# Side-chain substitutions in an antibody Fv against a DUF192 protein

The target is a DUF192 domain-containing protein from a Planctomycetota bacterium.

Target sequence: MVCRNLTKGNVVASRLAMADTFETRRRGYLGRTSIEPGEGMLLTPCYAIHMVGMKFALDVVFLDREMRVVAAYADVPPGTLNRSSRKAHSTLELPAGTIAAKRIEVGDTLQVLTPEEAKAAPEAKAEAK

Starting Fv, with heavy chain (HC) and light chain (LC) each numbered sequentially: VH: QVQLQESGPGLVKPSETLSLTCTVSGYSLIPGMAWGWIRQPPGKGLEWIGSIYTTGRTYYNPSLKTRVTISVDTSKNQFSLKLSSVTAADTAVYYCARILPLKNQRTKKISPIFFIWGQGTMVTVSS VL: QSALTQPPSASGSPGQSVTISCTGTSSNIGGGYGVSWYQQHPGKAPKLMIYENSNRRSGVPDRFSGSKSGNTASLTVSGLQAEDEADYYCSSRTDGGSSVFGGGTKLTVL

A model of the two together, with the target as the first chain:
Amino acid sequence: MVCRNLTKGNVVASRLAMADTFETRRRGYLGRTSIEPGEGMLLTPCYAIHMVGMKFALDVVFLDREMRVVAAYADVPPGTLNRSSRKAHSTLELPAGTIAAKRIEVGDTLQVLTPEEAKAAPEAKAEAK
Amino acid sequence: QVQLQESGPGLVKPSETLSLTCTVSGYSLIPGMAWGWIRQPPGKGLEWIGSIYTTGRTYYNPSLKTRVTISVDTSKNQFSLKLSSVTAADTAVYYCARILPLKNQRTKKISPIFFIWGQGTMVTVSS
Amino acid sequence: QSALTQPPSASGSPGQSVTISCTGTSSNIGGGYGVSWYQQHPGKAPKLMIYENSNRRSGVPDRFSGSKSGNTASLTVSGLQAEDEADYYCSSRTDGGSSVFGGGTKLTVL
Repeated sequence: MVCRNLTKGNVVASRLAMADTFETRRRGYLGRTSIEPGEGMLLTPCYAIHMVGMKFALDVVFLDREMRVVAAYADVPPGTLNRSSRKAHSTLELPAGTIAAKRIEVGDTLQVLTPEEAKAAPEAKAEAK
Repeated sequence: QVQLQESGPGLVKPSETLSLTCTVSGYSLIPGMAWGWIRQPPGKGLEWIGSIYTTGRTYYNPSLKTRVTISVDTSKNQFSLKLSSVTAADTAVYYCARILPLKNQRTKKISPIFFIWGQGTMVTVSS
Repeated sequence: QSALTQPPSASGSPGQSVTISCTGTSSNIGGGYGVSWYQQHPGKAPKLMIYENSNRRSGVPDRFSGSKSGNTASLTVSGLQAEDEADYYCSSRTDGGSSVFGGGTKLTVL
């Protein structure tokens, strides 16, 4: 899957995994030693996460039912007991630094696309504008 | 590959409720995704019926709004159409579709495209 | 009645170009909403060809092109081939949030 920012037109994650079951949400990135640029995971439904047992930091983005960013936390360290948002319906986990690099802001609306859909509606160029 | 398939009765009596289901295969229904129903009377053009986001927000054609209900069942990977109080004018091929909202970066307007269509199912309203 | 106006028919000979118009209002096409174009062969579902006025869907031949000016969008099919004989629909969005289709154009390849 692909995560795109509808508001800004850029790709946030080109290799988005879906965590839409109890077991996949509970597991998340546990057991991994690293995460590559372009990876990401959408946990749904999910309004809270922890980093207990994690080996690396993550950027964490909380999304409402409309996929609007309601909170964004950069560089959440391993061992963090809780990050949450009462307004969230879904949680997006990304490589640390992705919020800054992709300019993810509260109020942005995100989309989830299949690879075929992403090809048909390519990323708006993220030129210096 | 993503596929959409319409299912439901091909014959509905006047004044009854037309009920169709679209089954999505190839991936799970995800928040932020949008889905639609479009119909085409025999020999005529396409008419948008309504759209729904996976989270339940709906948009309906004003001409049908009082008779239309669109719903989603994420546990079954399905979305549905109900059209009440049907007449012969509701005889048509009914299509379900994957809708992709696109933002024009110049105008900032968001417009849907009907990206993937089901094969269509004929529904005849007759006594 | 369709909110977007298309000619009911168009025709051309193999190898020629044909342009199909789609005229709306300031509340849809003229308001900056994107136009998409769909091809429908008899007995088949519509297929997306052009989106956001001029972008071709992956796999659509480059002899299909779209443009927009003011309230009017155009689909041009160059180098006509027999398989291009189909119905063509434009679509856009209104200020009220509705999706609308044109009435359709039957393209005949002579």

All structures and binding effects described here are computed rather than measured.

## HC Y53H and T55Y

Applied to the starting Fv, HC Y53H with T55Y is predicted to benefit binding. In CDR-H2, HC Thr55 rests against target Arg65, whereas the larger tyrosine also reaches His89. Neither residue at HC position 53 makes a lasting contact here. The broader aromatic surface may explain the gain, although the substitutions are not tested separately. This design becomes the reference.

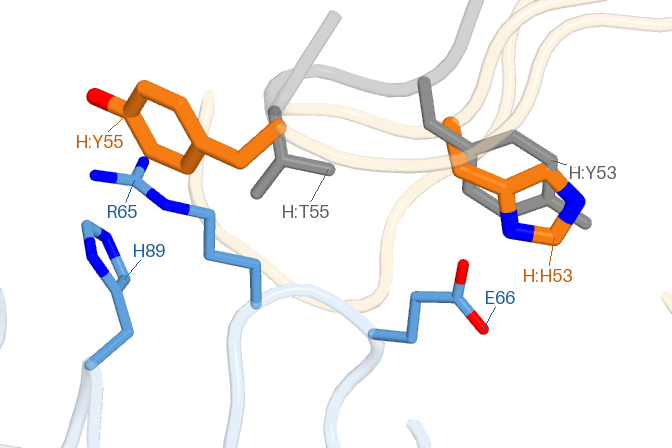
HC T55Y and Y53H near target Arg65, Glu66 and His89, with old side chains gray, new ones orange and target residues blue. The close-ups each come from a single predicted structure, whose polar contacts are dashed; the text counts only contacts that most of the models share.

## HC G32L

The main point about HC G32L is that it strengthens the modelled interaction. This CDR-H1 glycine only grazes target Met67, while leucine lies against Met1, Val112, Leu113 and Thr114, plausibly covering a largely nonpolar patch. Nearby, HC Pro31 leaves target Thr44 and takes over Met18 and Val112 from HC Ile30. The leucine is carried forward.

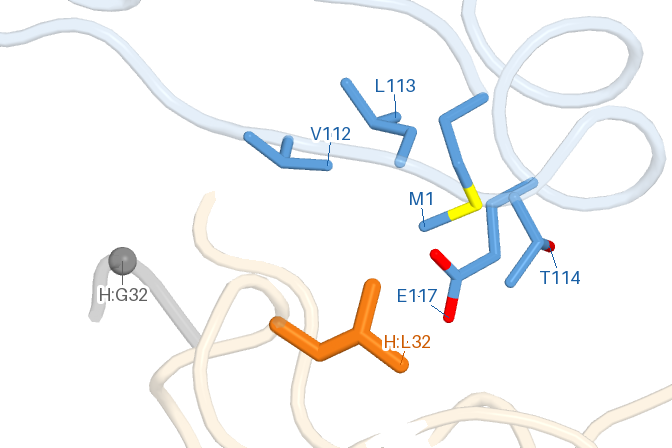
HC G32L beside target Met1, Val112, Leu113, Thr114 and Glu117, with the old binder laid onto the new pose.

## HC H53L, Y55I and K103R

Together, HC H53L, Y55I and K103R signal a large predicted loss of affinity. In the reference, HC His53 now hydrogen-bonds to target Glu66, and HC Tyr55 to His89. The aliphatic replacements cannot make these bonds and lose most of their contact. In CDR-H3, HC Arg103 retains lysine's contacts with target Leu6 and Thr7, adding Lys8 and a salt bridge to Glu127, but the Fv changes position. The CDR-H2 losses may outweigh these additions, and the reference stands.

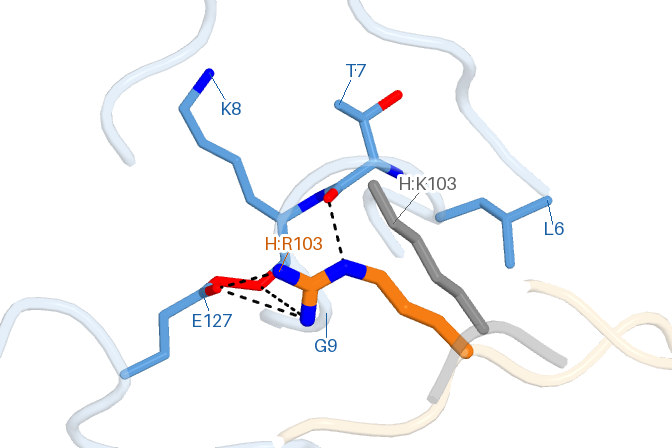
HC K103R with target Leu6, Thr7, Lys8, Gly9 and Glu127.

## HC P101L

In this binder, HC P101L is predicted to be strongly detrimental. The CDR-H3 leucine preserves the backbone hydrogen bond to target Gln111 and adds contact with Leu6, so its own contacts do not explain the result. The cost may arise in CDR-H1, where HC Pro31 loses target Met18 and Val112, and HC Leu32 loses Met1. The reference keeps its proline.

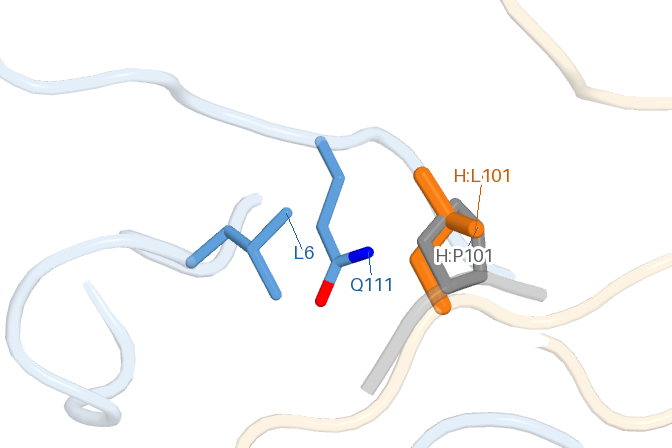
HC P101L with target Leu6 and Gln111.

## HC Y27F and LC Y51S

What matters about HC Y27F with LC Y51S is that the pair weakens the computed interaction. In CDR-H1, phenylalanine keeps target Met1 and Thr114 but loses Pro115. The framework residue LC Tyr51 lies against target Ala121, whereas the small serine merely brushes Ala120. Either reduction in contact could be responsible, and neither substitution is retained.

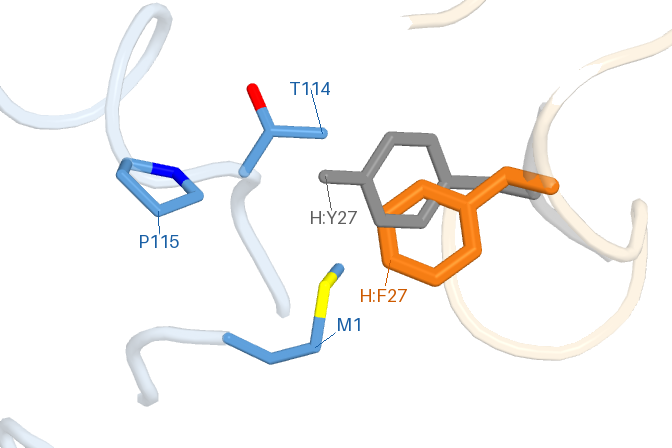
HC Y27F with target Met1, Thr114 and Pro115.

## HC S28T

For HC S28T, the prediction is a loss of affinity. Serine and threonine at this CDR-H1 position both make only marginal contact with target Asp20, which leaves the result unexplained locally. Farther away, HC Met33 and His53 no longer rest against target Glu66. The reference is unchanged.

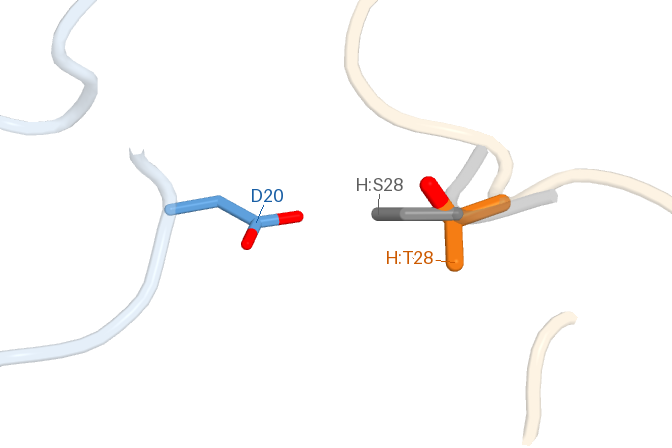
HC S28T beside target Asp20.

## HC S28K

Introduced at the same position, HC S28K is predicted to be strongly detrimental to binding. Lysine turns the marginal contact with target Asp20 into a salt bridge, but HC Pro31 loses target Met18 and Val112, and HC Leu32 loses Met1. Taken with the threonine result, this suggests that side chains larger than serine disturb the fit elsewhere. Serine stays.

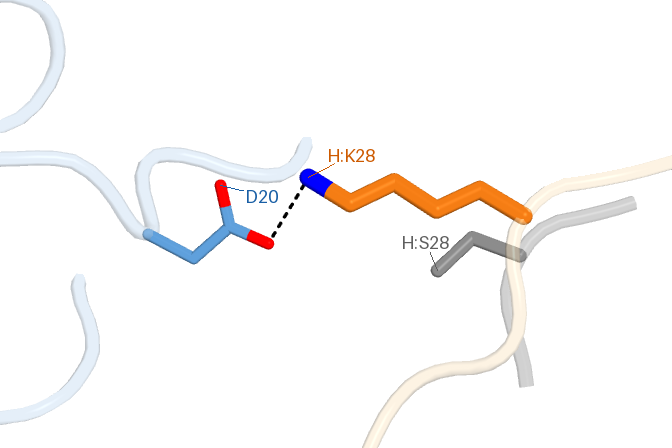
HC S28K beside target Asp20, with the old binder laid onto the new pose.

## HC R57Y

The essential effect of HC R57Y is a much weaker modelled interaction. Both residues contact target Glu66 from CDR-H2, but tyrosine removes a positive charge beside that carboxylate. The Fv also settles differently, and HC Pro31 and Leu32 lose the same contacts as with HC S28K. Arginine may help orient the binder, and it remains in the reference.

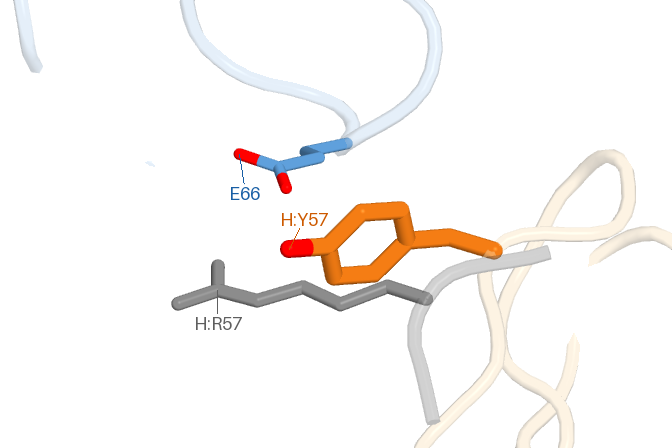
HC R57Y beside target Glu66.

## HC R98Q and F115L

The combination of HC R98Q and F115L points to a large predicted affinity loss. In the reference CDR-H3, HC Arg98 forms a salt bridge with target Glu117 and a hydrogen bond to the Val112 backbone, while HC Phe115 lies against the helical residues Glu117 and Ala120. The variant cannot be placed reliably, so its contacts are unknown. Losing the charge, the ring or both may unseat it, and the pair is discarded.

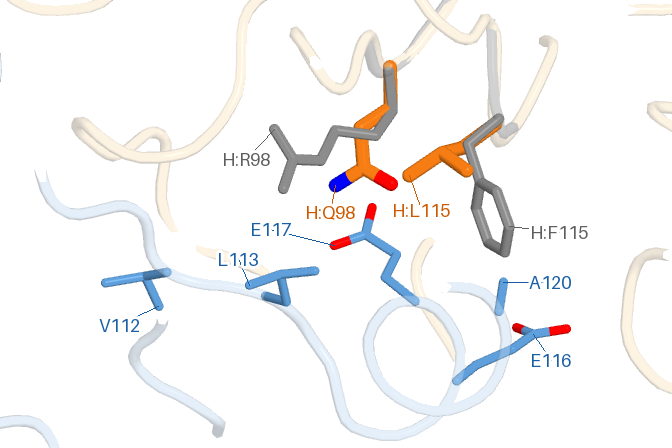
HC F115L and R98Q near target Val112, Leu113, Glu116, Glu117 and Ala120, with the variant laid onto the earlier design's pose.

## HC L100I

Applied to the reference, HC L100I is predicted to benefit binding. This CDR-H3 leucine contacts target Leu113, and isoleucine additionally reaches Glu117. Because the residues are isomers, the gain probably reflects shape, with branching nearer the backbone suiting the space between target strand and helix. This design becomes the reference.

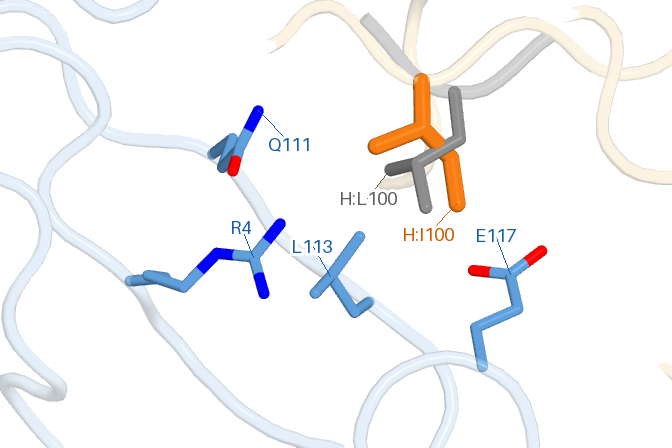
HC L100I with target Arg4, Gln111, Leu113 and Glu117.

## HC P31S, P101L and L102F

The central finding for HC P31S, P101L and L102F is that together they strengthen the computed interaction. HC Ser31 keeps target Met18 but gives up Val112. HC Leu101 again adds Leu6 while retaining the Gln111 bond. HC Leu102 only skims target Arg4 and Leu6, whereas phenylalanine rests on Ala121. Elsewhere, HC Arg106 gains a salt bridge to target Glu127, while HC His53 and Tyr55 lose their hydrogen bonds.

Since HC P101L alone was unfavorable, its effect appears to depend on context, or its partners outweigh it. No single substitution can be credited, and all three enter the reference.

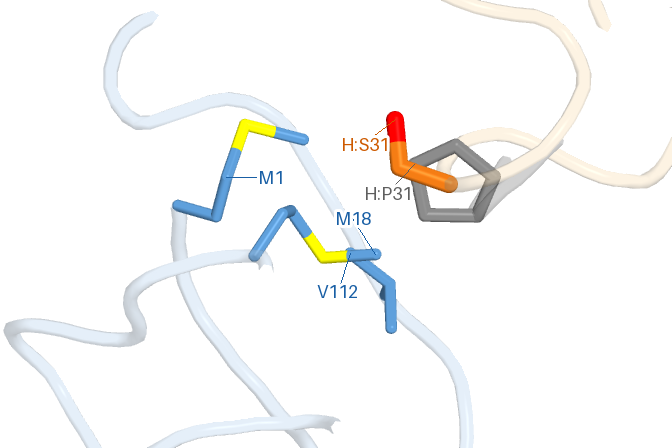
HC P31S with target Met1, Met18 and Val112.

## HC R106I

For HC R106I, the prediction is little change in affinity. Isoleucine exchanges the CDR-H3 salt bridge to target Glu127 for a glancing contact. That bridge, near the end of the target chain, may contribute little because water competes for both charges. The reference is retained.

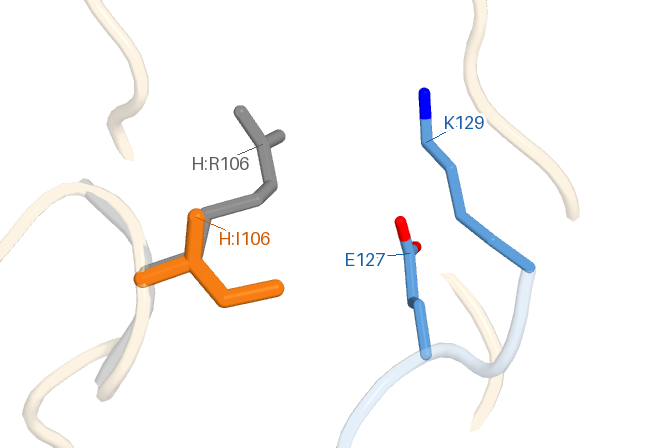
HC R106I near target Glu127 and Lys129.

## HC R106A

In the same background, HC R106A is predicted to be roughly neutral for binding. Alanine loses the bridge to target Glu127 and makes no persistent contact, suggesting that neither charge nor bulk matters much here. The reference keeps arginine.

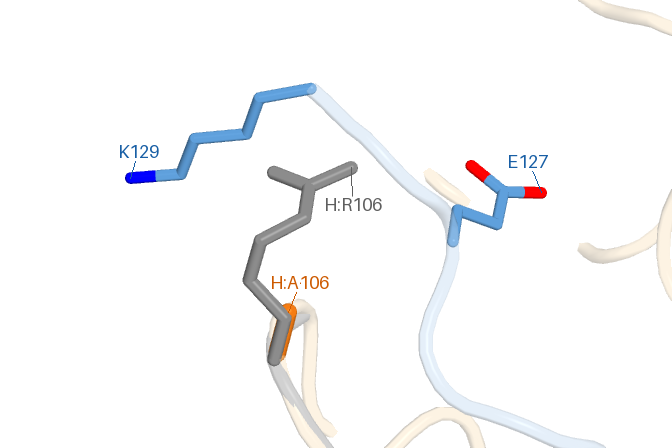
HC R106A near target Glu127 and Lys129.

## HC L32R, G56R and F115A

The net effect of HC L32R, G56R and F115A is a weaker modelled interaction. HC Arg32 abandons leucine's patch of target Met1, Val112, Leu113 and Thr114 to hydrogen-bond with Thr44 and His89. In CDR-H2, HC Arg56 loses even glycine's faint contact with target Arg65 and Glu66. HC Ala115 gives up the ring's contacts with Glu117, Ala120 and Ala121. Lost nonpolar packing is a plausible cause, though the effects cannot be separated. None is carried forward.

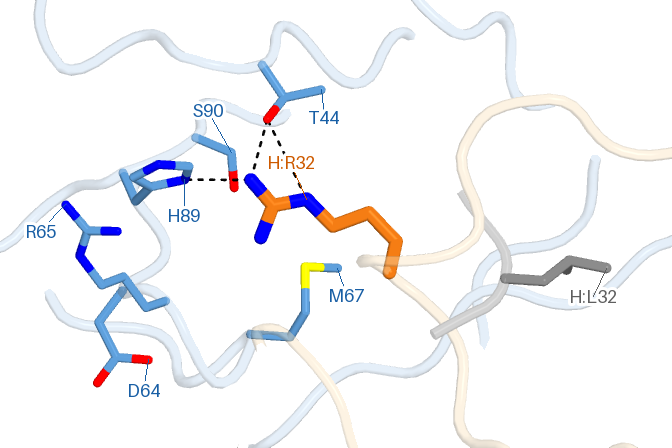
HC L32R near target Thr44, Asp64, Arg65, Met67, His89 and Ser90, with the old binder laid onto the new pose.

## What the predictions favor

The best design carries HC P31S, G32L, Y53H, T55Y, L100I, P101L and L102F with an unchanged LC. It is predicted to bind far better than the starting Fv, through a confidently modelled interface.

Final sequence: VH: QVQLQESGPGLVKPSETLSLTCTVSGYSLISLMAWGWIRQPPGKGLEWIGSIHTYGRTYYNPSLKTRVTISVDTSKNQFSLKLSSVTAADTAVYYCARIILFKNQRTKKISPIFFIWGQGTMVTVSS VL: QSALTQPPSASGSPGQSVTISCTGTSSNIGGGYGVSWYQQHPGKAPKLMIYENSNRRSGVPDRFSGSKSGNTASLTVSGLQAEDEADYYCSSRTDGGSSVFGGGTKLTVL

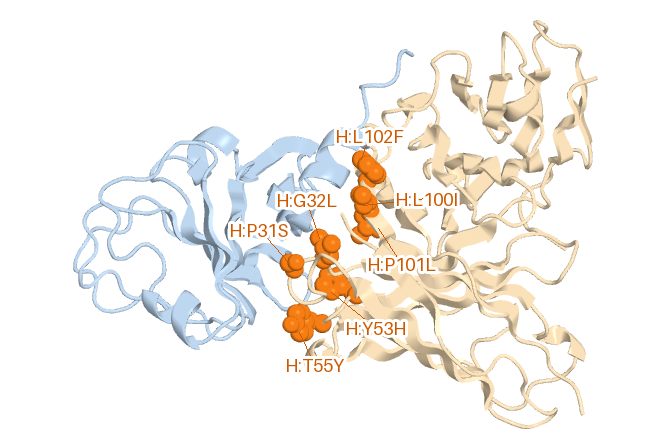
The final complex, with the target pale blue, the binder pale orange and side chains that differ from the start as orange spheres.

The predictions favor nonpolar coverage of the target surface around Val112 and Leu113. The clearest support is for leucine at HC 32 and isoleucine at HC 100, each tested alone. Combined substitutions suggest keeping HC Arg98 against target Glu117, and aromatic rings at HC 102, HC 115 and LC 51 around Ala120 and Ala121. They also support HC Tyr27 by target Met1 and Thr114, and HC His53 and Tyr55 by Glu66, Arg65 and His89.

HC 28 appears best left as serine and HC 57 as arginine, while HC 106 tolerates both replacements tried. The predictions discourage introducing HC P101L alone, shrinking the aromatic contacts, or gaining a salt bridge or hydrogen bond at the expense of CDR-H1 packing.